Mutating a nanobody against an OmpA-like peptidoglycan-associated protein

The target is a bacterial OmpA-like peptidoglycan-associated protein, possibly a single domain of it. The site spans a helix face, the neighboring strands and adjoining loops, mixing aliphatic side chains with charged ones. All structures here are predicted, and every binding outcome is computed from them rather than measured.

Target sequence: MEAAQARTTQPLTRIEVNGHTDTSGPARYNQGLSERRAAAVAAELVRLGVPRHEIVTRGLGQTQPMVPTPDNTREPQNRRVEIVLR

Starting nanobody: QVQLQESGGGLVQAGDSLRLSCAASGRSFSKYLMGWFRQAPGKEREFVAASLRGTAYADSVKGRFTISRNNAKNTVYLQMNSLKPEDTAVYYCVALLPWNEDSPDPDEPITYWGQGTQVTVSS

In silico complex, binder last:
Amino acid sequence: MEAAQARTTQPLTRIEVNGHTDTSGPARYNQGLSERRAAAVAAELVRLGVPRHEIVTRGLGQTQPMVPTPDNTREPQNRRVEIVLR
Amino acid sequence: QVQLQESGGGLVQAGDSLRLSCAASGRSFSKYLMGWFRQAPGKEREFVAASLRGTAYADSVKGRFTISRNNAKNTVYLQMNSLKPEDTAVYYCVALLPWNEDSPDPDEPITYWGQGTQVTVSS
């Protein structure tokens, strides 16, 4: 007795939503903030009609700055949400 | 403030092509996800295509529709080939700003919509 289990769960269309912060404030707080930023954009995409399974979110906190800065530095260019379309 | 104006809709026969345009004004849209969504009568709005640093398409249109953008003209296009009656809908141009430098709360994306353009595909 054998069940066929081959399924594809990978959609052909994928939208990645990556949240980022600058280095002002604690890293743990910034991780949470970056996750909330990504989630807000993903929720808007779903509300517009994008299927939820085509969206992947990540919060990257302060770890991938667009502009390198010292710690505890406000930098508007690092406070962003990045959308990658595949 | 971004204002969007679609054009290029119309009545065509199955198998025909159409090119939709969406002109954006107010500011450069290089930071915006530009997209096309459509809604047929009695159906929920569905995603069609998006463009930013790449492109994404709904499965139902992949291989037939192509989104492109001309940043110098602040215009996004949807080339629709091999049209089917199932493609009949109002097509909306959408601009999504995932991060707003002008907002006191950058966690809130901002979305702008066009008025829509009708595409009707007869068999």
């Amino acid at each position: 007795m054998e069940a066929a289990q081959a399924r594809t769960t990978q959609p052909l269309t994928r939208i990645e939503v990556n949240g980022h912060t600058d280095t002002s404030g604690p890293a743990r707080y910034n991780q949470g903030l970056s996750e909330r930023r990504a989630a807000a954009v993903a929720a808007e995409l779903v509300r517009l009609g994008v299927p939820r399974h085509e969206i992947v979110t990540r919060g990257l906190g302060q770890t991938q700055p667009m502009v390198p800065t010292p710690d505890n530095t406000r930098e508007p260019q690092n406070r962003r949400v990045e959308i990658v379309l595949r | 403030q971004v204002q969007l104006q679609e054009s290029g809709g119309g009545l065509v026969q199955a198998g025909d092509s159409l090119r939709l345009s969406c002109a954006a004004s107010g500011r450069s849209f290089s930071k915006y996800l530009m997209g096309w969504f459509r809604q047929a009568p009695g159906k929920e709005r569905e995603f069609v295509a998006a463009s930013l640093r790449g492109t994404a398409y709904a499965d139902s249109v992949k291989g037939r529709f192509t989104i492109s953008r001309n940043n110098a003209k602040n215009t996004v296009y949807l080339q629709m080939n091999s049209l089917k009656p199932e493609d009949t809908a109002v097509y909306y141009c959408v601009a999504l700003l995932p991060w707003n430098e002008d907002s006191p709360d950058p966690d809130e994306p901002i979305t702008y919509w066009g008025q829509g353009t009708q595409v009707t595909v007869s068999s």

Numbering runs sequentially along each chain and follows no antibody scheme. Mutations are always in the binder, and each mutant is made from and compared with the template, the best design so far.

Ala56Tyr enlarges a CDR2 residue that rests against target Leu85. Judged against the template, it confers diminished predicted binding. The tyrosine keeps Leu85, reaches target Thr13, Arg14 and Ile15, and hydrogen bonds to Glu54. These added contacts do not explain the decline, and the starting design remains the template.

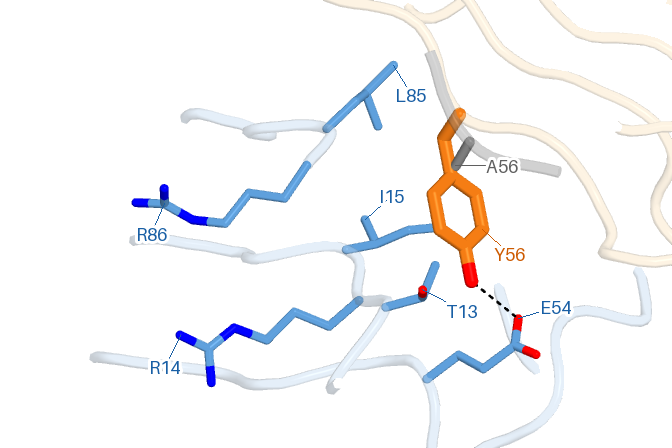
Ala56Tyr near target Thr13, Arg14, Ile15, Glu54 and Leu85, with the old side chain gray, the new one orange and target residues blue. Each close-up shows one of several predicted models, with close polar atoms joined by dashes; the text follows the consensus of the predictions, so the two can differ.

Trp99Phe alters a CDR3 residue that lies against target Arg79 and Arg80 and hydrogen bonds to the Arg79 backbone. Predicted affinity goes up, and this mutant becomes the template. Phenylalanine gives up the hydrogen bond but keeps both arginines and adds target Arg37 and Val81. The smaller ring may settle more easily between helix and strand.

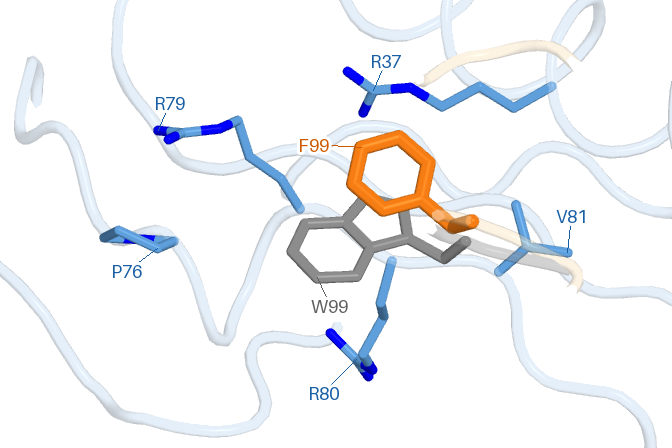
Trp99Phe with target Arg37, Arg79, Arg80 and Val81.

Leu52Val shortens a CDR2 side chain that now only grazes target Ile83 and Leu85. In silico, affinity declines relative to the template. Valine sits against both residues, but the backbone hydrogen bond between binder Phe47 and target Gly49 disappears. A side chain branched so near the backbone may disturb how the nanobody seats.

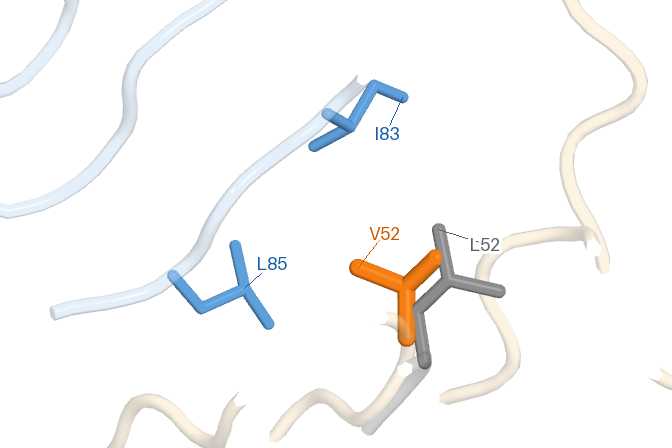
Leu52Val with target Ile83 and Leu85.

Leu33Gln puts an amide in CDR1, where leucine contacts target Ile83. The computed verdict is strongly detrimental. Glutamine touches target Glu82 and Ile83 and hydrogen bonds to the Ile83 backbone, but the pose shifts. Binder Phe37 leaves target Leu48 and Gly49 for Ile15, and binder Arg45 loses its bond to the target Arg47 backbone. Leucine probably helps hold the original alignment.

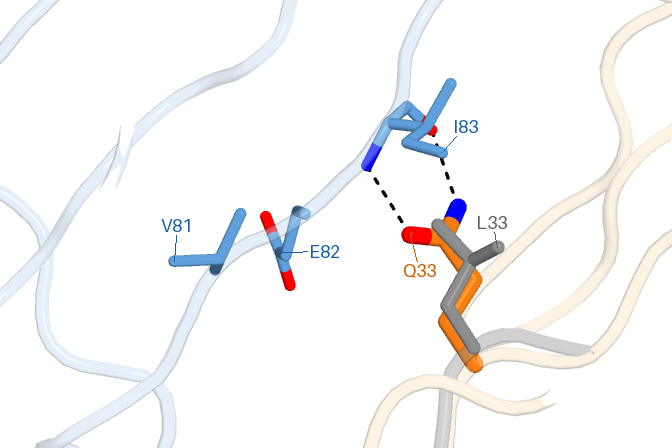
Leu33Gln with target Val81, Glu82 and Ile83, the old binder laid onto the new pose.

Leu33Trp replaces the same leucine, next to target Ile83, with a large aromatic. When it is introduced into the template, predicted binding falls sharply. Tryptophan keeps Ile83 and reaches target Leu45. Taken with glutamine, this suggests that the position needs leucine's size and shape as well as its hydrophobicity.

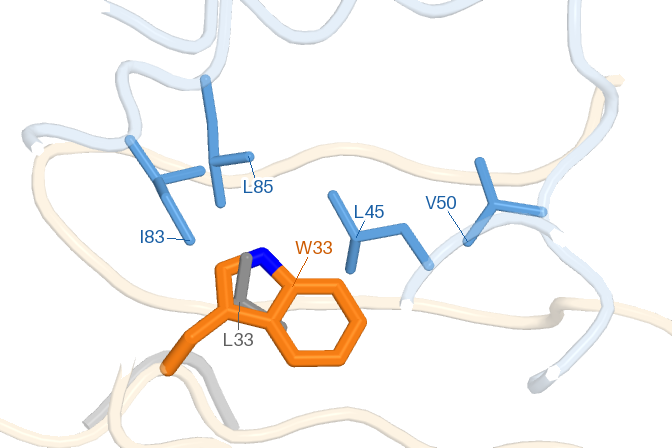
Leu33Trp with target Leu45, Val50, Ile83 and Leu85.

Thr55Trp changes a CDR2 residue that just brushes target Leu85 and Arg86. Against the template, it confers greatly diminished predicted binding. Tryptophan makes equally scant contact with the same pair, so the interface offers no clear explanation.

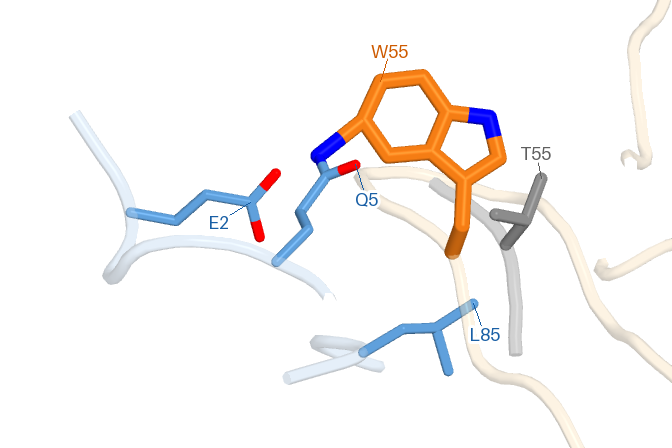
Thr55Trp with target Glu2, Gln5 and Leu85.

Tyr57Asn removes a CDR2 ring that has no consistent target contact in this template. Predicted affinity goes down. The backbone of the asparagine hydrogen bonds to target Thr13, which does not account for a loss. Tyr57 stays.

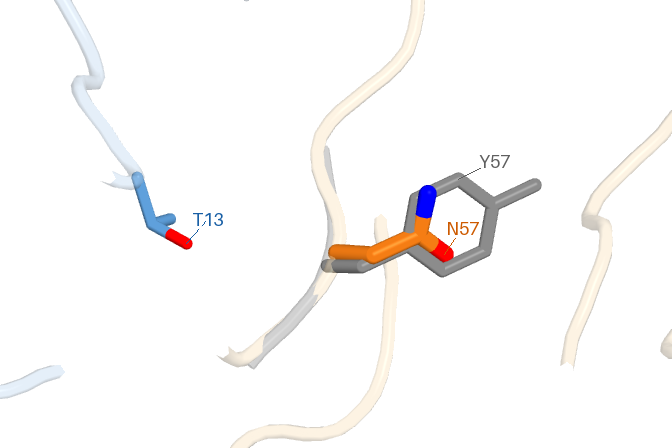
Tyr57Asn with target Thr13.

Pro109Arg replaces a CDR3 proline lying on the target helix at Ala40, Val41 and Glu44. In silico, affinity drops far below the template's, and the mutant has no reliable pose. Although arginine could in principle pair with Glu44, this close approach to the helix probably needs a compact residue, and proline may also shape the loop.

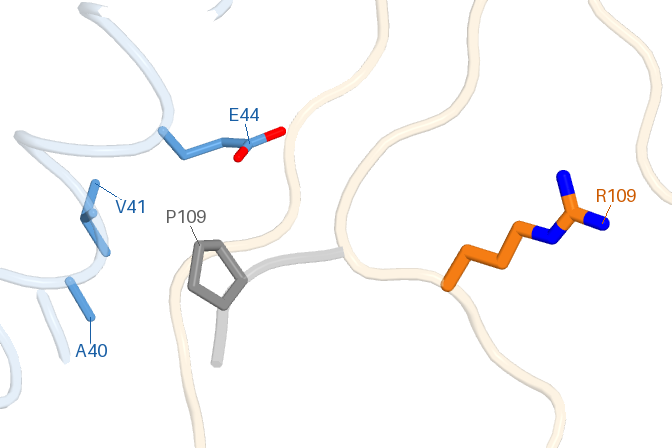
Pro109Arg with target Ala40, Val41 and Glu44, the mutant laid onto the earlier design's pose.

Leu52Asn makes a polar residue of the leucine that skims target Ile83 and Leu85. The computed verdict is beneficial, and the mutant becomes the template. Asparagine hydrogen bonds to the Ile83 backbone and rests on Leu85, which binder Leu33 now reaches too. Its amide probably satisfies an exposed strand edge, something neither the leucine nor the valine side chain can do.

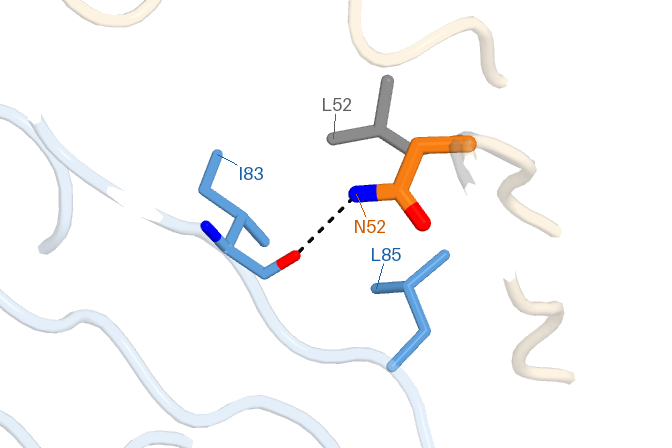
Leu52Asn with target Ile83 and Leu85.

Tyr57His + Glu101Asp changes a tyrosine whose backbone now hydrogen bonds to target Arg14 and a CDR3 glutamate in slight contact with target Pro76. When both are introduced, predicted binding holds about steady. The histidine backbone bonds to target Thr13 instead, and the aspartate forms a salt bridge with target Arg79. The pair is not carried forward.

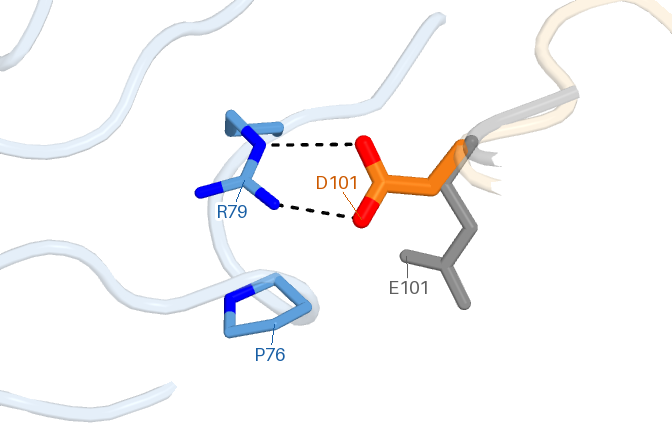
Glu101Asp from the double mutant, with target Pro76 and Arg79.

Glu101Asp alone shortens that glutamate beside target Pro76. Judged against the template, it confers essentially no change in predicted binding and is not kept. The salt bridge with target Arg79 forms again, perhaps earning little because water competes for both charges. By comparison, Tyr57His also appears roughly neutral.

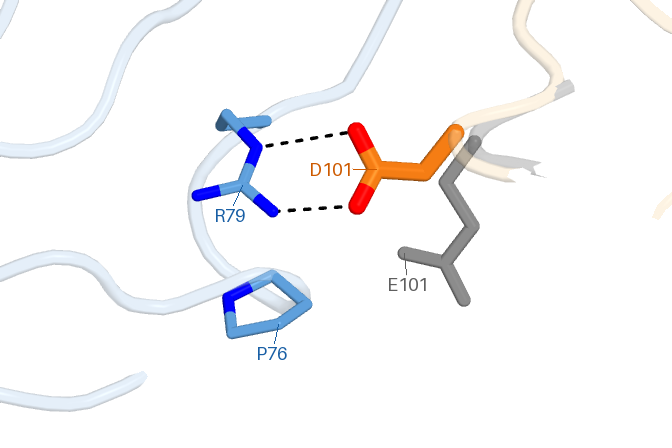
Glu101Asp with target Pro76 and Arg79.

Leu33Tyr + Asp59Glu alters the leucine on target Ile83 and Leu85 and a CDR2 aspartate that forms a salt bridge with target Arg14. Predicted affinity goes steeply down. Tyrosine bonds to the Ile83 backbone but leaves Leu85, while glutamate trades the salt bridge for contact with target Gln10. Binder Phe47 loses its bond to target Gly49, binder Pro98 leaves Ile83, and binder Phe99 leaves target Val81. Crowding at position 33 would fit the tryptophan result, but either mutation could be responsible.

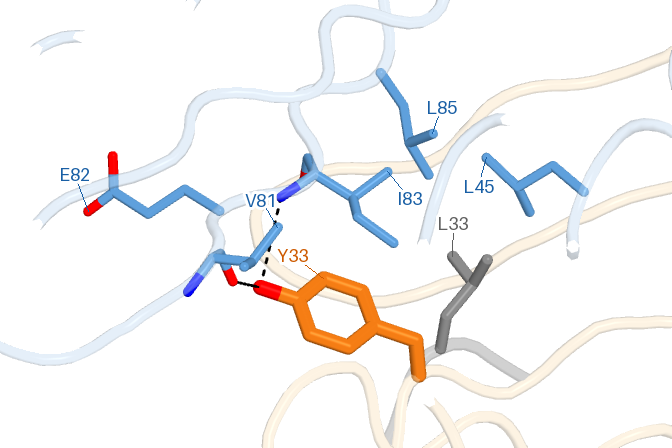
Leu33Tyr with target Leu45, Val81, Glu82, Ile83 and Leu85.

Leu96Tyr enlarges a CDR3 residue set against target Glu44 and Leu45. In silico, affinity declines relative to the template. Tyrosine adds target Val41, Leu48 and Ile83, but binder Val94, Pro98 and Pro109 lose target Leu48, Val81 and Ala40, respectively. The ring seems to win its contacts by pushing its neighbors away.

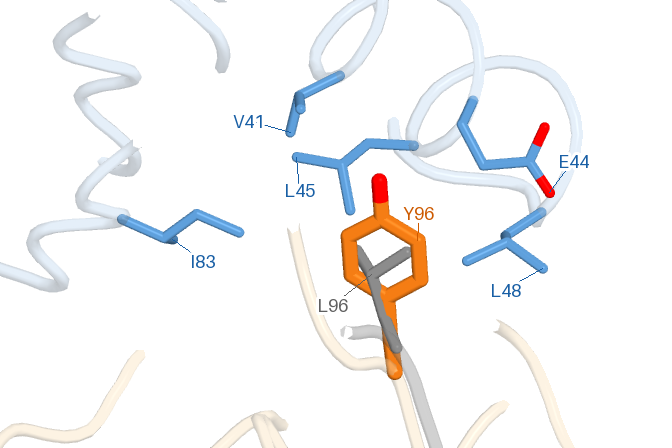
Leu96Tyr with target Val41, Glu44, Leu45, Leu48 and Ile83.

Leu33Glu + Phe99Thr replaces the leucine on target Ile83 and Leu85 and the ring among target Arg37, Arg79, Arg80 and Val81. The computed verdict is severely detrimental, and no dependable pose emerges. Placing a charge against aliphatic side chains is a plausible cause, though its effect cannot be separated from that of the threonine.

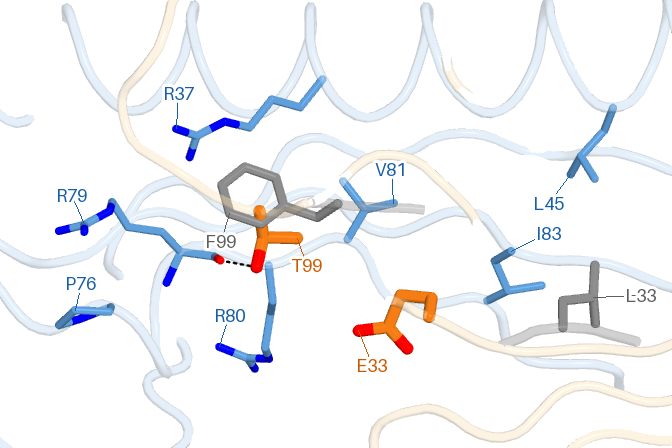
Leu33Glu + Phe99Thr with target Arg37, Leu45, Arg79, Arg80, Val81 and Ile83.

Ala56Tyr + Phe99Pro changes the alanine on target Leu85 and the same ring beside target Arg37, Arg79, Arg80 and Val81. When both are introduced, predicted binding improves, and the mutant becomes the template. Tyrosine again spreads over target Thr13, Arg14, Ile15 and Leu85 and bonds to Glu54. Proline contacts target Val41 and Val81 and forms a backbone-to-backbone hydrogen bond with Val81. Binder Pro98 lets go of Val41, but binder Glu101 reaches target Gln77 and the binder Pro106 backbone bonds to target Arg37. Proline may fix CDR3 against the strand. However, it is never tried alone, and Ala56Tyr's earlier decline came on a different template, so the credit belongs to the pair.

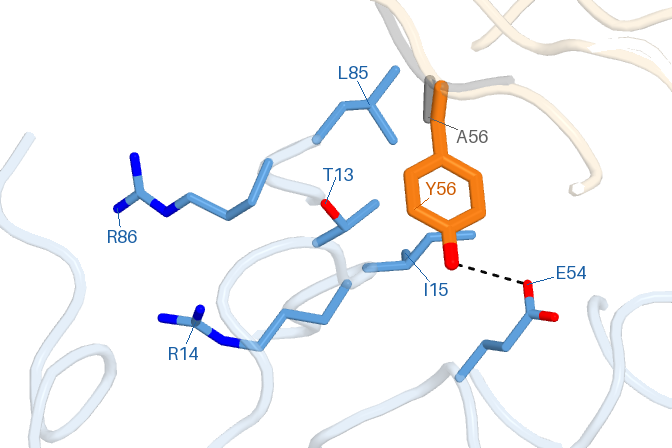
Ala56Tyr from the double mutant, with target Thr13, Arg14, Ile15, Glu54 and Leu85.

Pro99Leu + Asn100Tyr replaces that proline, on target Val41 and Val81, and an asparagine only loosely near target Pro76, Arg79 and Arg80. Against the template, the pair confers much weaker predicted binding. Leucine contacts target Arg37 and tyrosine contacts Arg80, while the backbone bonds from binder position 99 to Val81 and from binder Pro106 to Arg37 both vanish. The loop may lose its fitted shape, though neither mutation is isolated.

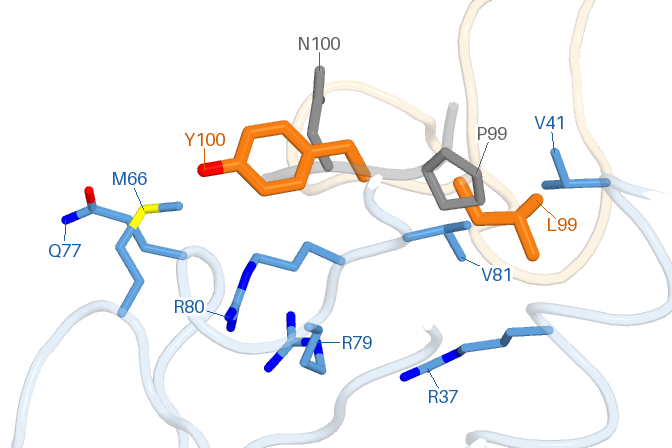
Pro99Leu + Asn100Tyr with target Arg37, Val41, Arg79, Arg80 and Val81.

The best design overall carries Leu52Asn + Ala56Tyr + Trp99Pro, with position 99 having passed through phenylalanine. It is predicted to bind far better than the starting nanobody, and its interface is modelled with confidence.

Final nanobody: QVQLQESGGGLVQAGDSLRLSCAASGRSFSKYLMGWFRQAPGKEREFVAASNRGTYYADSVKGRFTISRNNAKNTVYLQMNSLKPEDTAVYYCVALLPPNEDSPDPDEPITYWGQGTQVTVSS

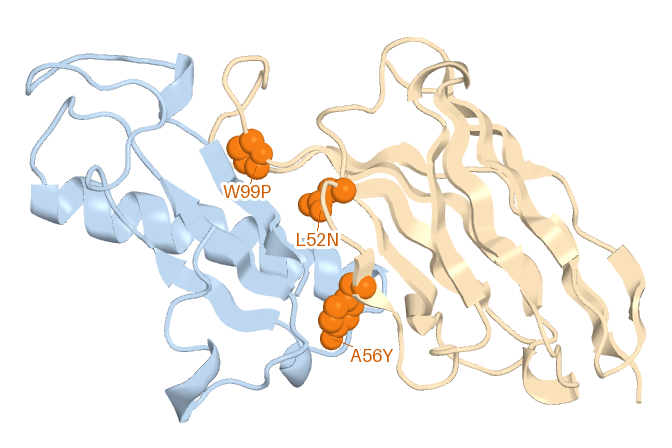
The final complex, with the target pale blue, the binder pale orange and side chains that differ from the start as orange spheres.

The predictions favor a binder that covers the target's aliphatic surface with modestly sized side chains and hydrogen bonds to its strand backbone. Along the strand, that means binder Leu33 on target Ile83 and Leu85, a small amide at binder position 52 for the Ile83 backbone, and binder Pro98 and Pro99 at target Val81. Pro99 is supported only together with Tyr56, which covers target Thr13 to Ile15 and bonds to Glu54.

On the helix, the predictions favor leucine at binder position 96 against target Glu44 and Leu45, and proline at 109 against target Ala40, Val41 and Glu44. Other contacts in the final model go untested by mutation: binder Asp107 pairs with target Arg37, binder Thr111 bonds to target Glu44, and framework Phe37, Arg45, Phe47 and Trp113 enclose target Arg47 to Val50.

The models argue against large aromatics at binder positions 33, 55 and 96, glutamine at 33, valine at 52, asparagine at 57 and arginine at 109. An extra salt bridge to target Arg79 brings no predicted gain, and new contacts deserve particular caution when they displace existing packing or backbone hydrogen bonds.